# Side-chain replacements in a minibinder against a Paenibacillus serine protease

The surface this binder covers, on a serine protease from Paenibacillus, consists mainly of strands and their neighbouring loops, with a little helix. It mixes nonpolar side chains with polar and charged ones.

Target sequence: MNRLFRLAADERIANRAEPNMMTHGTVRRLEEEAGVEEQPLVFPIRERNAVEYVDYMDRPMPLLSDRVKRLIELYMPELRWRPVILTDMKRERQEVYWMTSLPRLSCLSPDSEFHKDGGLKRLVLEGKRNYRPLFQVDGIRERVWIVNLALAESLLRRDVYGVHFIEIELDQKLGHEFDAE

The binder is a helical miniprotein of 65 residues.

Starting sequence: MSMFAKQMIEQYKDQGYKVKDLKELEEKIKGYSIKLNNSKYFSIKEVLEIHMKIFRIIKQNLVPA

A model of the two together, with the target as the first chain:
């Protein structure tokens, strides 16, 4: 039986490090280059009085700590990674983060619900299929990254910081519309 | 001038600084910028070292606005 979890940033950590001056146009260009370009990127961080270096940043684009990236590689060695170096100008400190492009999977259950404007209201994924350890949900406007149970437990055992795992509702119906014979 | 150098200068401007002499700054970092543009396979360590050198040079060329 599948158990799937959304990988989410811990919103309670308000002073997370984040790249500065990563404009909308820059993010779009980097997303287009994902999987092709491997040259390291460097960005300053936003100046703050205190900064927390978390294992997952979701805005303006998803970035993973080096230790999380190395663990994911054990489960998905086919992923291609680009280093993103965050420079703390005030503290004269650099931290290596990683970006990647995940496989996109069309796995929405018909039970998923959307607001009138097309925004996601209730996410329900198909329960009766094989899933990769980490993937992005296709067919929605929001960026939703999903981990399977094995990867989620491995990350939790390593005490990852600033990351939440939110269990996803699965549609467990067998042959709902096509197997009702 | 490299995207990193531009971003650093902009962030310092937001903090109330300006570049004392932009031409002099560009000359001082030119060799490092060429080195970064010509390398396909720099290690992360080499990239960090070059960027730290550019950072120090920019910082030394700042004055209060």
């Amino acid at each position: 039986m599948n158990r799937l979890f959304r990988l989410a940033a811990d919103e309670r950590i308000a002073n997370r490090a984040e790249p500065n001056m990563m404009t909308h146009g820059t993010v779009r260009r980097l997303e287009e280059e994902a999987g092709v370009e491997e040259q390291p990127l460097v960005f300053p961080i936003r100046e703050r009085n205190a900064v927390e270096y978390v294992d997952y940043m979701d805005r303006p684009m998803p970035l993973l700590s080096d230790r999380v990236k190395r663990l994911i590689e054990l489960y998905m060695p086919e992923l291609r990674w680009r280093p993103v170096i965050l420079t703390d100008m005030k503290r004269e400190r650099q931290e290596v983060y990683w970006m990647t492009s995940l496989p996109r999977l069309s796995c929405l259950s018909p039970d998923s619900e959307f607001h009138k404007d097309g925004g996601l209201k209730r996410l329900v994924l198909e329960g009766k299929r094989n899933y990769r350890p980490l993937f992005q949900v296709d067919g929605i406007r929001e960026r939703v990254w999903i981990v399977n149970l094995a990867l989620a437990e491995s990350l939790l055992r390593r005490d990852v910081y600033g990351v939440h795992f939110i269990e996803i509702e699965l549609d467990q119906k067998l042959g709902h519309e096509f197997d009702a014979e | 001038m490299s995207m990193f150098a531009k971003q650093m200068i902009e962030q310092y401007k937001d903090q109330g600084y300006k570049v004392k002499d932009l031409k002099e700054l560009e000359e001082k970092i030119k060799g490092y910028s060429i080195k970064l543009n010509n390398s396909k396979y720099f290690s992360i360590k080499e990239v960090l070292e070059i960027h730290m050198k550019i950072f120090r040079i920019i910082k030394q060329n700042l004055v209060p606005a």

None of these binders has been made or tested, and all structures and outcomes are computed. Each candidate is built from, and compared with, the best design so far, called the reference. At first this is the starting design, which cannot be placed on the target with confidence.

## 1. F4W and L48I

The predicted affinity of the F4W, L48I candidate is essentially maintained. Binder position 4, in helix 1, receives a larger aromatic side chain, while position 48, in helix 3, keeps its volume but branches closer to the backbone. Neither design has a reliable pose, so there are no contacts to compare. The starting design remains the reference.

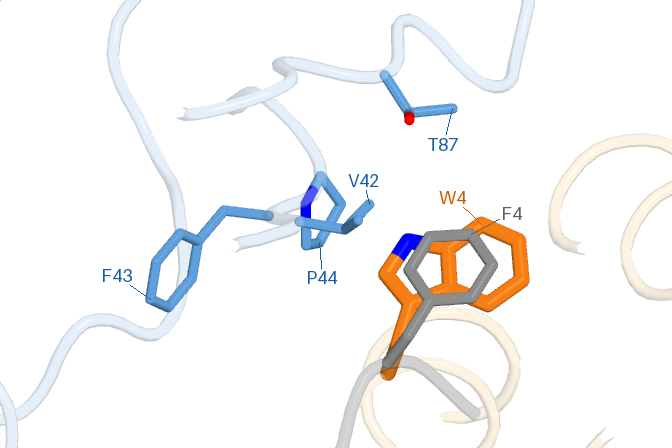
F4W beside target Val42, Phe43, Pro44 and Thr87, with the old side chain in gray, the new one in orange and target residues in blue. Throughout, dashed lines are the polar contacts of just the one model drawn; the discussion ignores those that don't recur across predictions.

## 2. Y12F

For Y12F, the prediction is that binding stays about flat. The replacement removes the hydroxyl from binder Tyr12 in helix 1 and keeps the ring. The binder's placement is still uncertain, and the replacement is not carried forward.

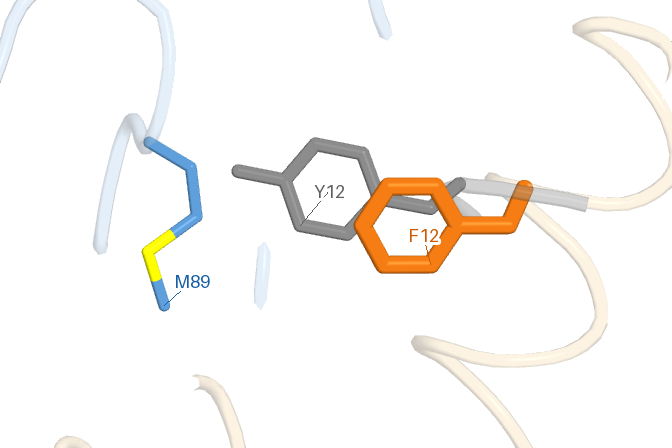
Y12F shown with target Met89.

## 3. Q11N

In the model, the Q11N candidate looks like a worse binder than the reference. Asparagine keeps the amide of binder Gln11, in helix 1, on a side chain one carbon shorter. Reach may therefore matter here, although no dependable contacts are available to confirm it. Gln11 stays.

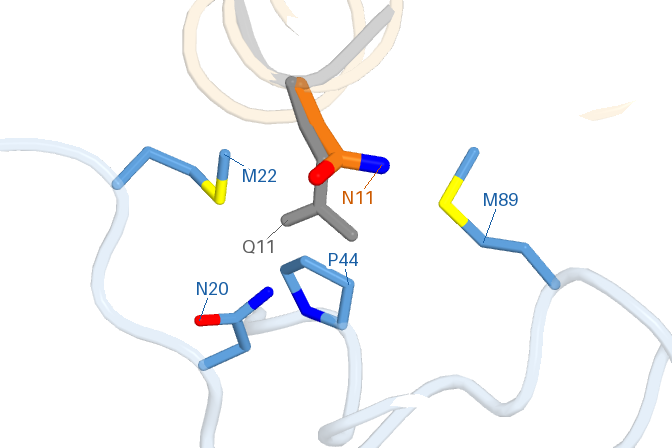
Q11N with target Asn20, Met22, Pro44 and Met89, the old binder superimposed on the new pose.

## 4. Q11L and Y12H

Together, Q11L and Y12H give a predicted regression from the reference. In binder helix 1, an amide becomes a hydrocarbon and the neighbouring phenol becomes a smaller imidazole. With both changed at once and no settled pose, the loss cannot be assigned to either. Neither is kept.

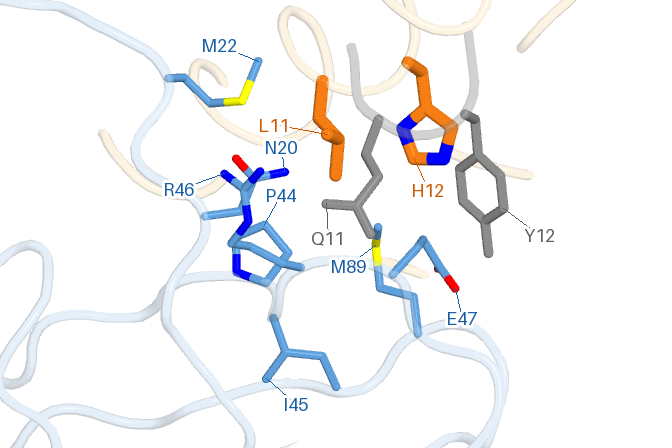
Q11L and Y12H among target Asn20, Met22, Pro44, Ile45, Arg46, Glu47 and Met89.

## 5. F4Y and M8L

Consider F4Y with M8L: relative to the reference, computed affinity is lowered. Binder Phe4 gains a hydroxyl, and flexible Met8, one turn along helix 1, becomes a branched leucine. The binding geometry remains too uncertain to explain the result, and the reference is unchanged.

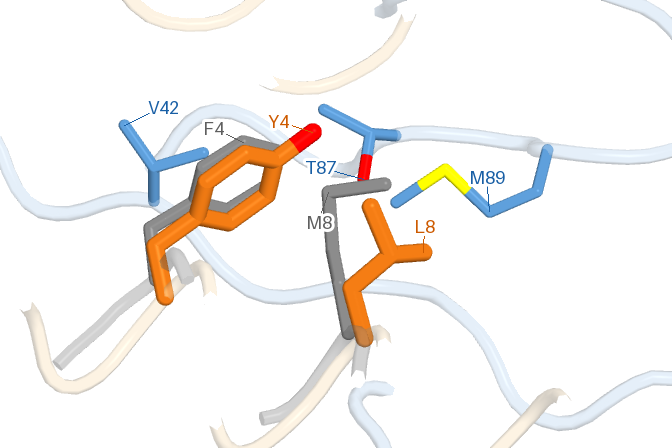
F4Y and M8L with target Val42, Thr87 and Met89.

## 6. Y12F and L48A

With Y12F and L48A, predicted affinity for the target increases. The binder now takes a well-defined position. Its Phe12 rests against target Met89, while its Ala48 contacts target Ile85 and makes a backbone hydrogen bond to target Gln94.

Y12F alone makes little difference in candidate 2, which points to L48A, by itself or in combination with Phe12. A plausible reading is that a small methyl group lets helix 3 approach the target strands more closely than leucine or isoleucine allows. Both replacements enter the new reference.

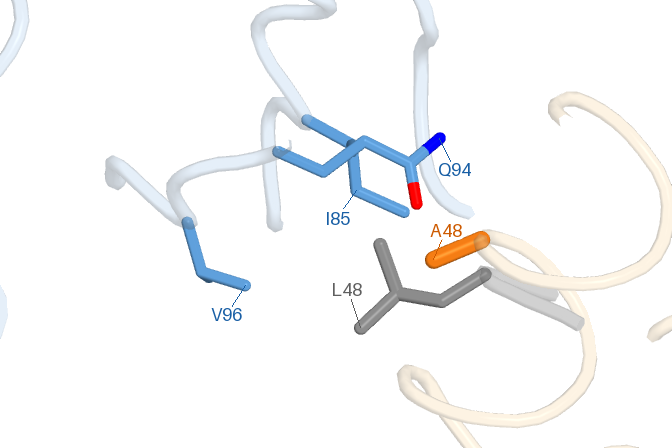
L48A beside target Ile85, Gln94 and Val96.

## 7. M3H

The call for M3H is that predicted binding is sharply down. Binder Met3, in helix 1, only grazes target Arg29 and Phe43, yet with histidine there the binder loses its defined placement. A rigid, polar ring may be awkward at this spot, but such faint contacts do not explain so large a loss. Met3 is retained.

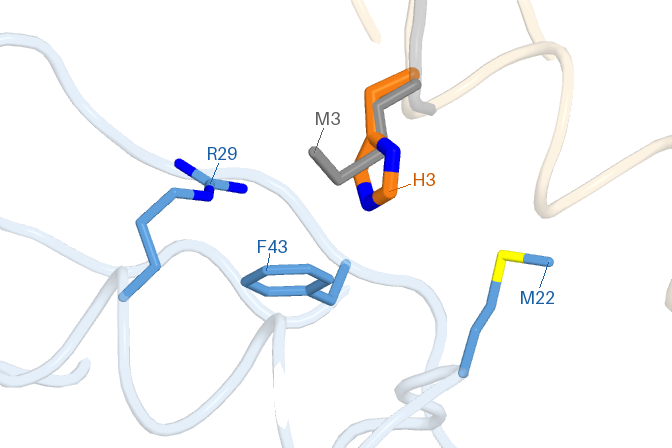
M3H with target Met22, Arg29 and Phe43, the candidate overlaid on the earlier design's pose.

## 8. M8V

The M8V candidate looks, by prediction, like a far better binder than the reference. Binder Met8 lies against target Pro44 and Met89, whereas the shorter Val8 keeps only the Met89 contact. Meanwhile binder Phe4 gains a contact with target Phe43.

The compact valine may let helix 1 settle so that the neighbouring ring fits better. A residue can thus touch less of the target while the design as a whole improves. Val8 is carried forward.

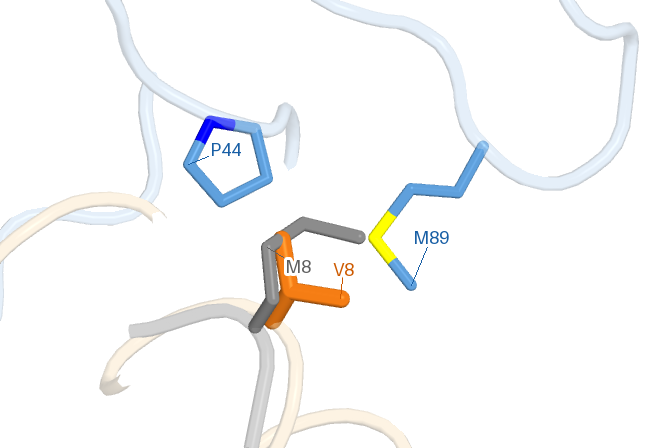
M8V with target Pro44 and Met89.

## 9. V8W and A48Q

V8W with A48Q is a large predicted step back from the reference. Before the change, binder Val8 meets target Met89, and binder Ala48 sits against target Ile85 with its backbone bonded to target Gln94. Afterwards there is no trustworthy pose. Both positions have done well with small residues, so crowding is a likely cause, though either replacement could be responsible. Both are dropped.

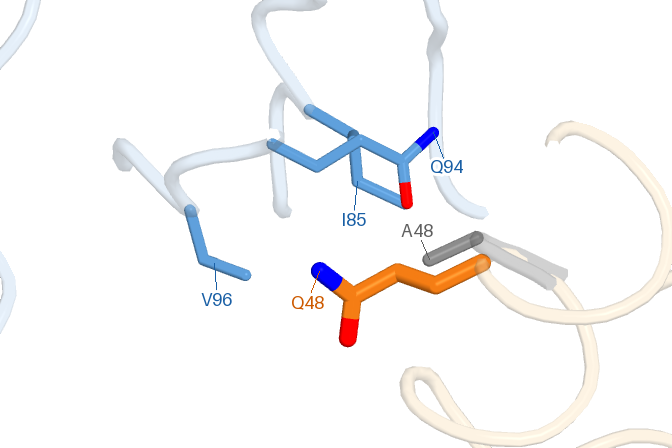
A48Q beside target Ile85, Gln94 and Val96.

## 10. F4Y

Take F4Y on its own: modelled affinity is greatly lowered. Binder Phe4 nestles among target Val42, Phe43, Pro44 and Thr87, while the tyrosine version cannot be positioned reliably. The only addition is a hydroxyl. In this largely nonpolar patch it may lack room, or shed its surrounding water without finding a hydrogen-bond partner. The reference keeps Phe4.

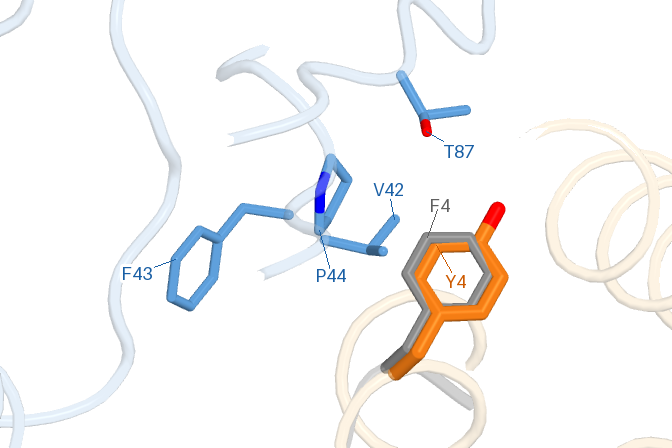
F4Y with target Val42, Phe43, Pro44 and Thr87, the candidate overlaid on the earlier design's pose.

## 11. Q7L

The Q7L candidate's computed affinity increases. Binder Gln7, in helix 1, hydrogen-bonds to the backbone of target Asn20 and touches target Met22 and Pro44. Leu7 gives up that bond, keeps both contacts and adds target Phe43. Binder Val8 also comes into contact with target Pro44.

These surroundings are mostly hydrophobic, so better packing probably outweighs a hydrogen bond that water could also supply. Leu7 joins the reference.

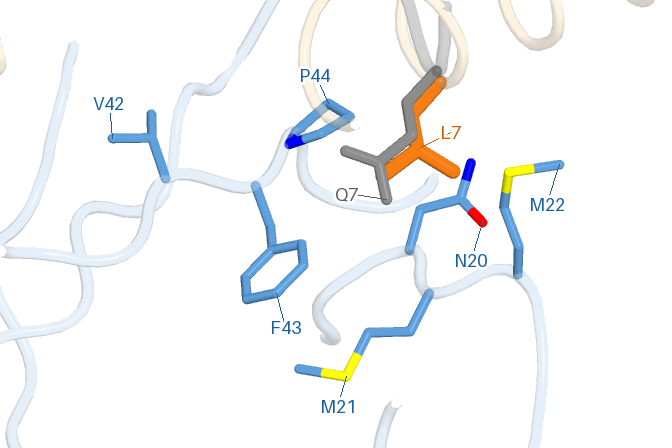
Q7L among target Asn20, Met21, Met22, Val42, Phe43 and Pro44.

## 12. Q11E

For Q11E, binding is predicted to go down. Binder Gln11 hydrogen-bonds to target Asn20 and to the backbone of target Ile45, and leans on target Met89. Glu11 keeps the Asn20 and Met89 interactions but loses the backbone bond. A new contact between binder Met3 and target Met22 does not make up the difference.

Glutamate has nearly the shape of glutamine, but its charged carboxylate cannot donate a hydrogen bond to a backbone carbonyl, which may account for the loss. Gln11 stays.

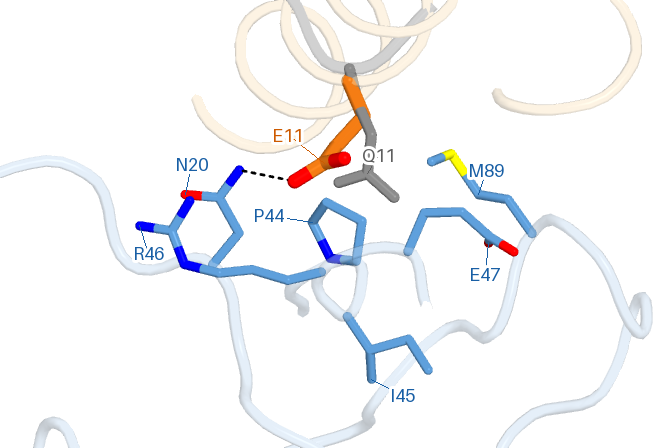
Q11E with target Asn20, Pro44, Ile45, Arg46, Glu47 and Met89.

## 13. H51S

As modelled, the H51S candidate looks like a better binder than the reference. Binder His51, in helix 3, contacts target Val42. Ser51 preserves this and adds a hydrogen bond to target Gln94. Further away, the backbone of binder Asn37 now bonds to target Gln39, and binder Ser39 bonds to both target Gln39 and the backbone of target Pro40.

In exchange, binder Val8 parts from target Pro44, and binder Met52 from target Glu92. The smaller side chain seems to allow a shift that brings more polar groups together. This candidate becomes the reference.

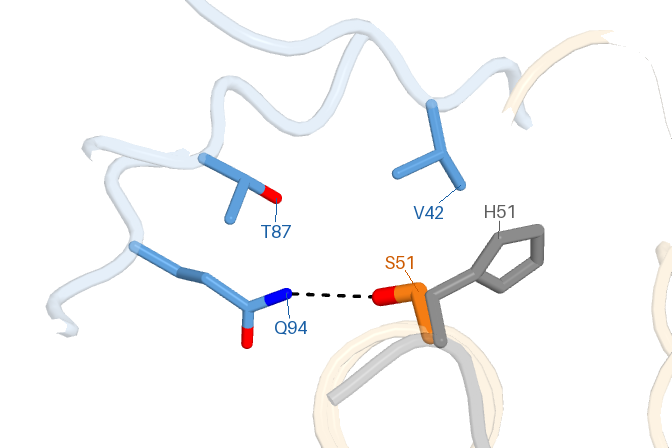
H51S beside target Val42, Thr87 and Gln94.

## 14. Q11K and S51A

Q11K with S51A comes out as a computed regression. Binder Lys11 lies against target Glu47 and Met89 but lacks glutamine's hydrogen bonds to target Asn20 and Ile45. Binder Ala51 still touches target Val42 but has no hydroxyl to offer target Gln94. Binder Met52 regains its contact with target Glu92.

Both replaced positions lose hydrogen bonds, so either or both may contribute. Neither replacement is adopted.

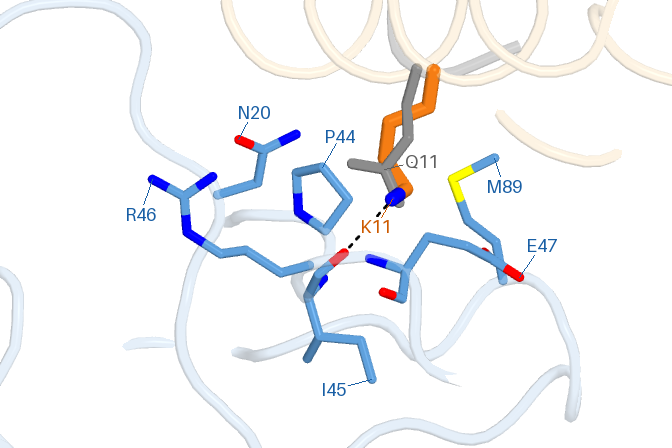
Q11K with target Asn20, Pro44, Ile45, Arg46, Glu47 and Met89.

## 15. M3V

Consider M3V: expected affinity is neither clearly raised nor lowered. Binder Met3 brushes target Thr26 in the reference, and Val3 makes similarly slight contact with target Met22. The position appears to add little directly, although the histidine result warns that it does not accept everything. Met3 remains.

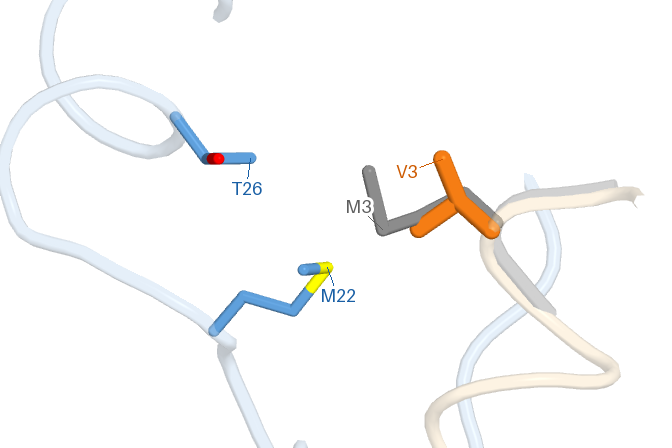
M3V with target Met22 and Thr26.

## 16. F12Y

The F12Y candidate's predicted affinity is about maintained. Either ring at binder position 12 rests on target Met89, so the hydroxyl seems unimportant, unlike at position 4. This also supports L48A as the main source of the gain in candidate 6. The reference keeps Phe12.

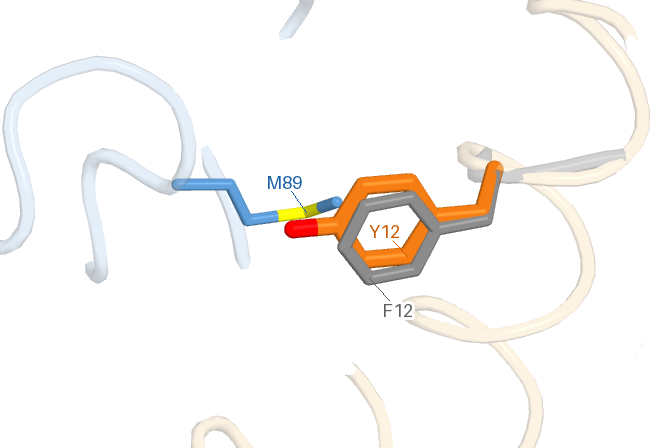
F12Y shown with target Met89.

## The overall best design

Candidate 13 is the best design, carrying Q7L, M8V, Y12F, L48A and H51S. It is predicted to bind far better than the starting design, and its interface is modelled with confidence.

Final sequence: MSMFAKLVIEQFKDQGYKVKDLKELEEKIKGYSIKLNNSKYFSIKEVAEISMKIFRIIKQNLVPA

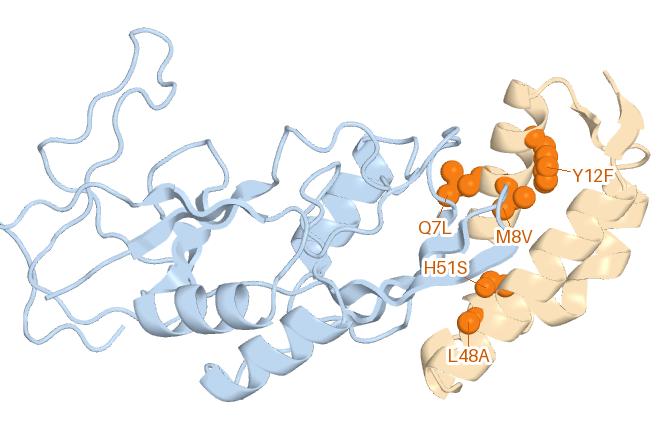
The whole final complex, with the target in pale blue, the binder in pale orange and side chains that differ from the start as orange spheres.

## What this target wants from a binder

On binder helix 1, the predictions favor a closely fitted hydrophobic face. This means phenylalanine at position 4 against target Val42, Phe43, Pro44 and Thr87, and leucine at 7 against target Met22, Phe43 and Pro44. Target Met89 is best met by a compact valine at 8 and either phenylalanine or tyrosine at 12. Position 11 is the polar exception, where glutamine reaches both target Asn20 and the Ile45 backbone.

On helix 3, they favor small residues: alanine at 48 against target Ile85, and serine at 51 bonded to target Gln94. Around these, binder Ile44, Val47, Met52 and Phe55 supply packing, and binder Arg56 and Lys59 form salt bridges with target Glu92. Just before that helix, binder Asn37, Ser39 and Lys40 engage the target loop at Gln39 and Pro40. No candidate varies these supporting positions, so their preferences remain open.

The predictions argue against histidine at binder position 3, tyrosine at 4, and asparagine or glutamate at 11. Bulky residues at 8 and 48 also look risky, although part of that evidence comes from paired replacements.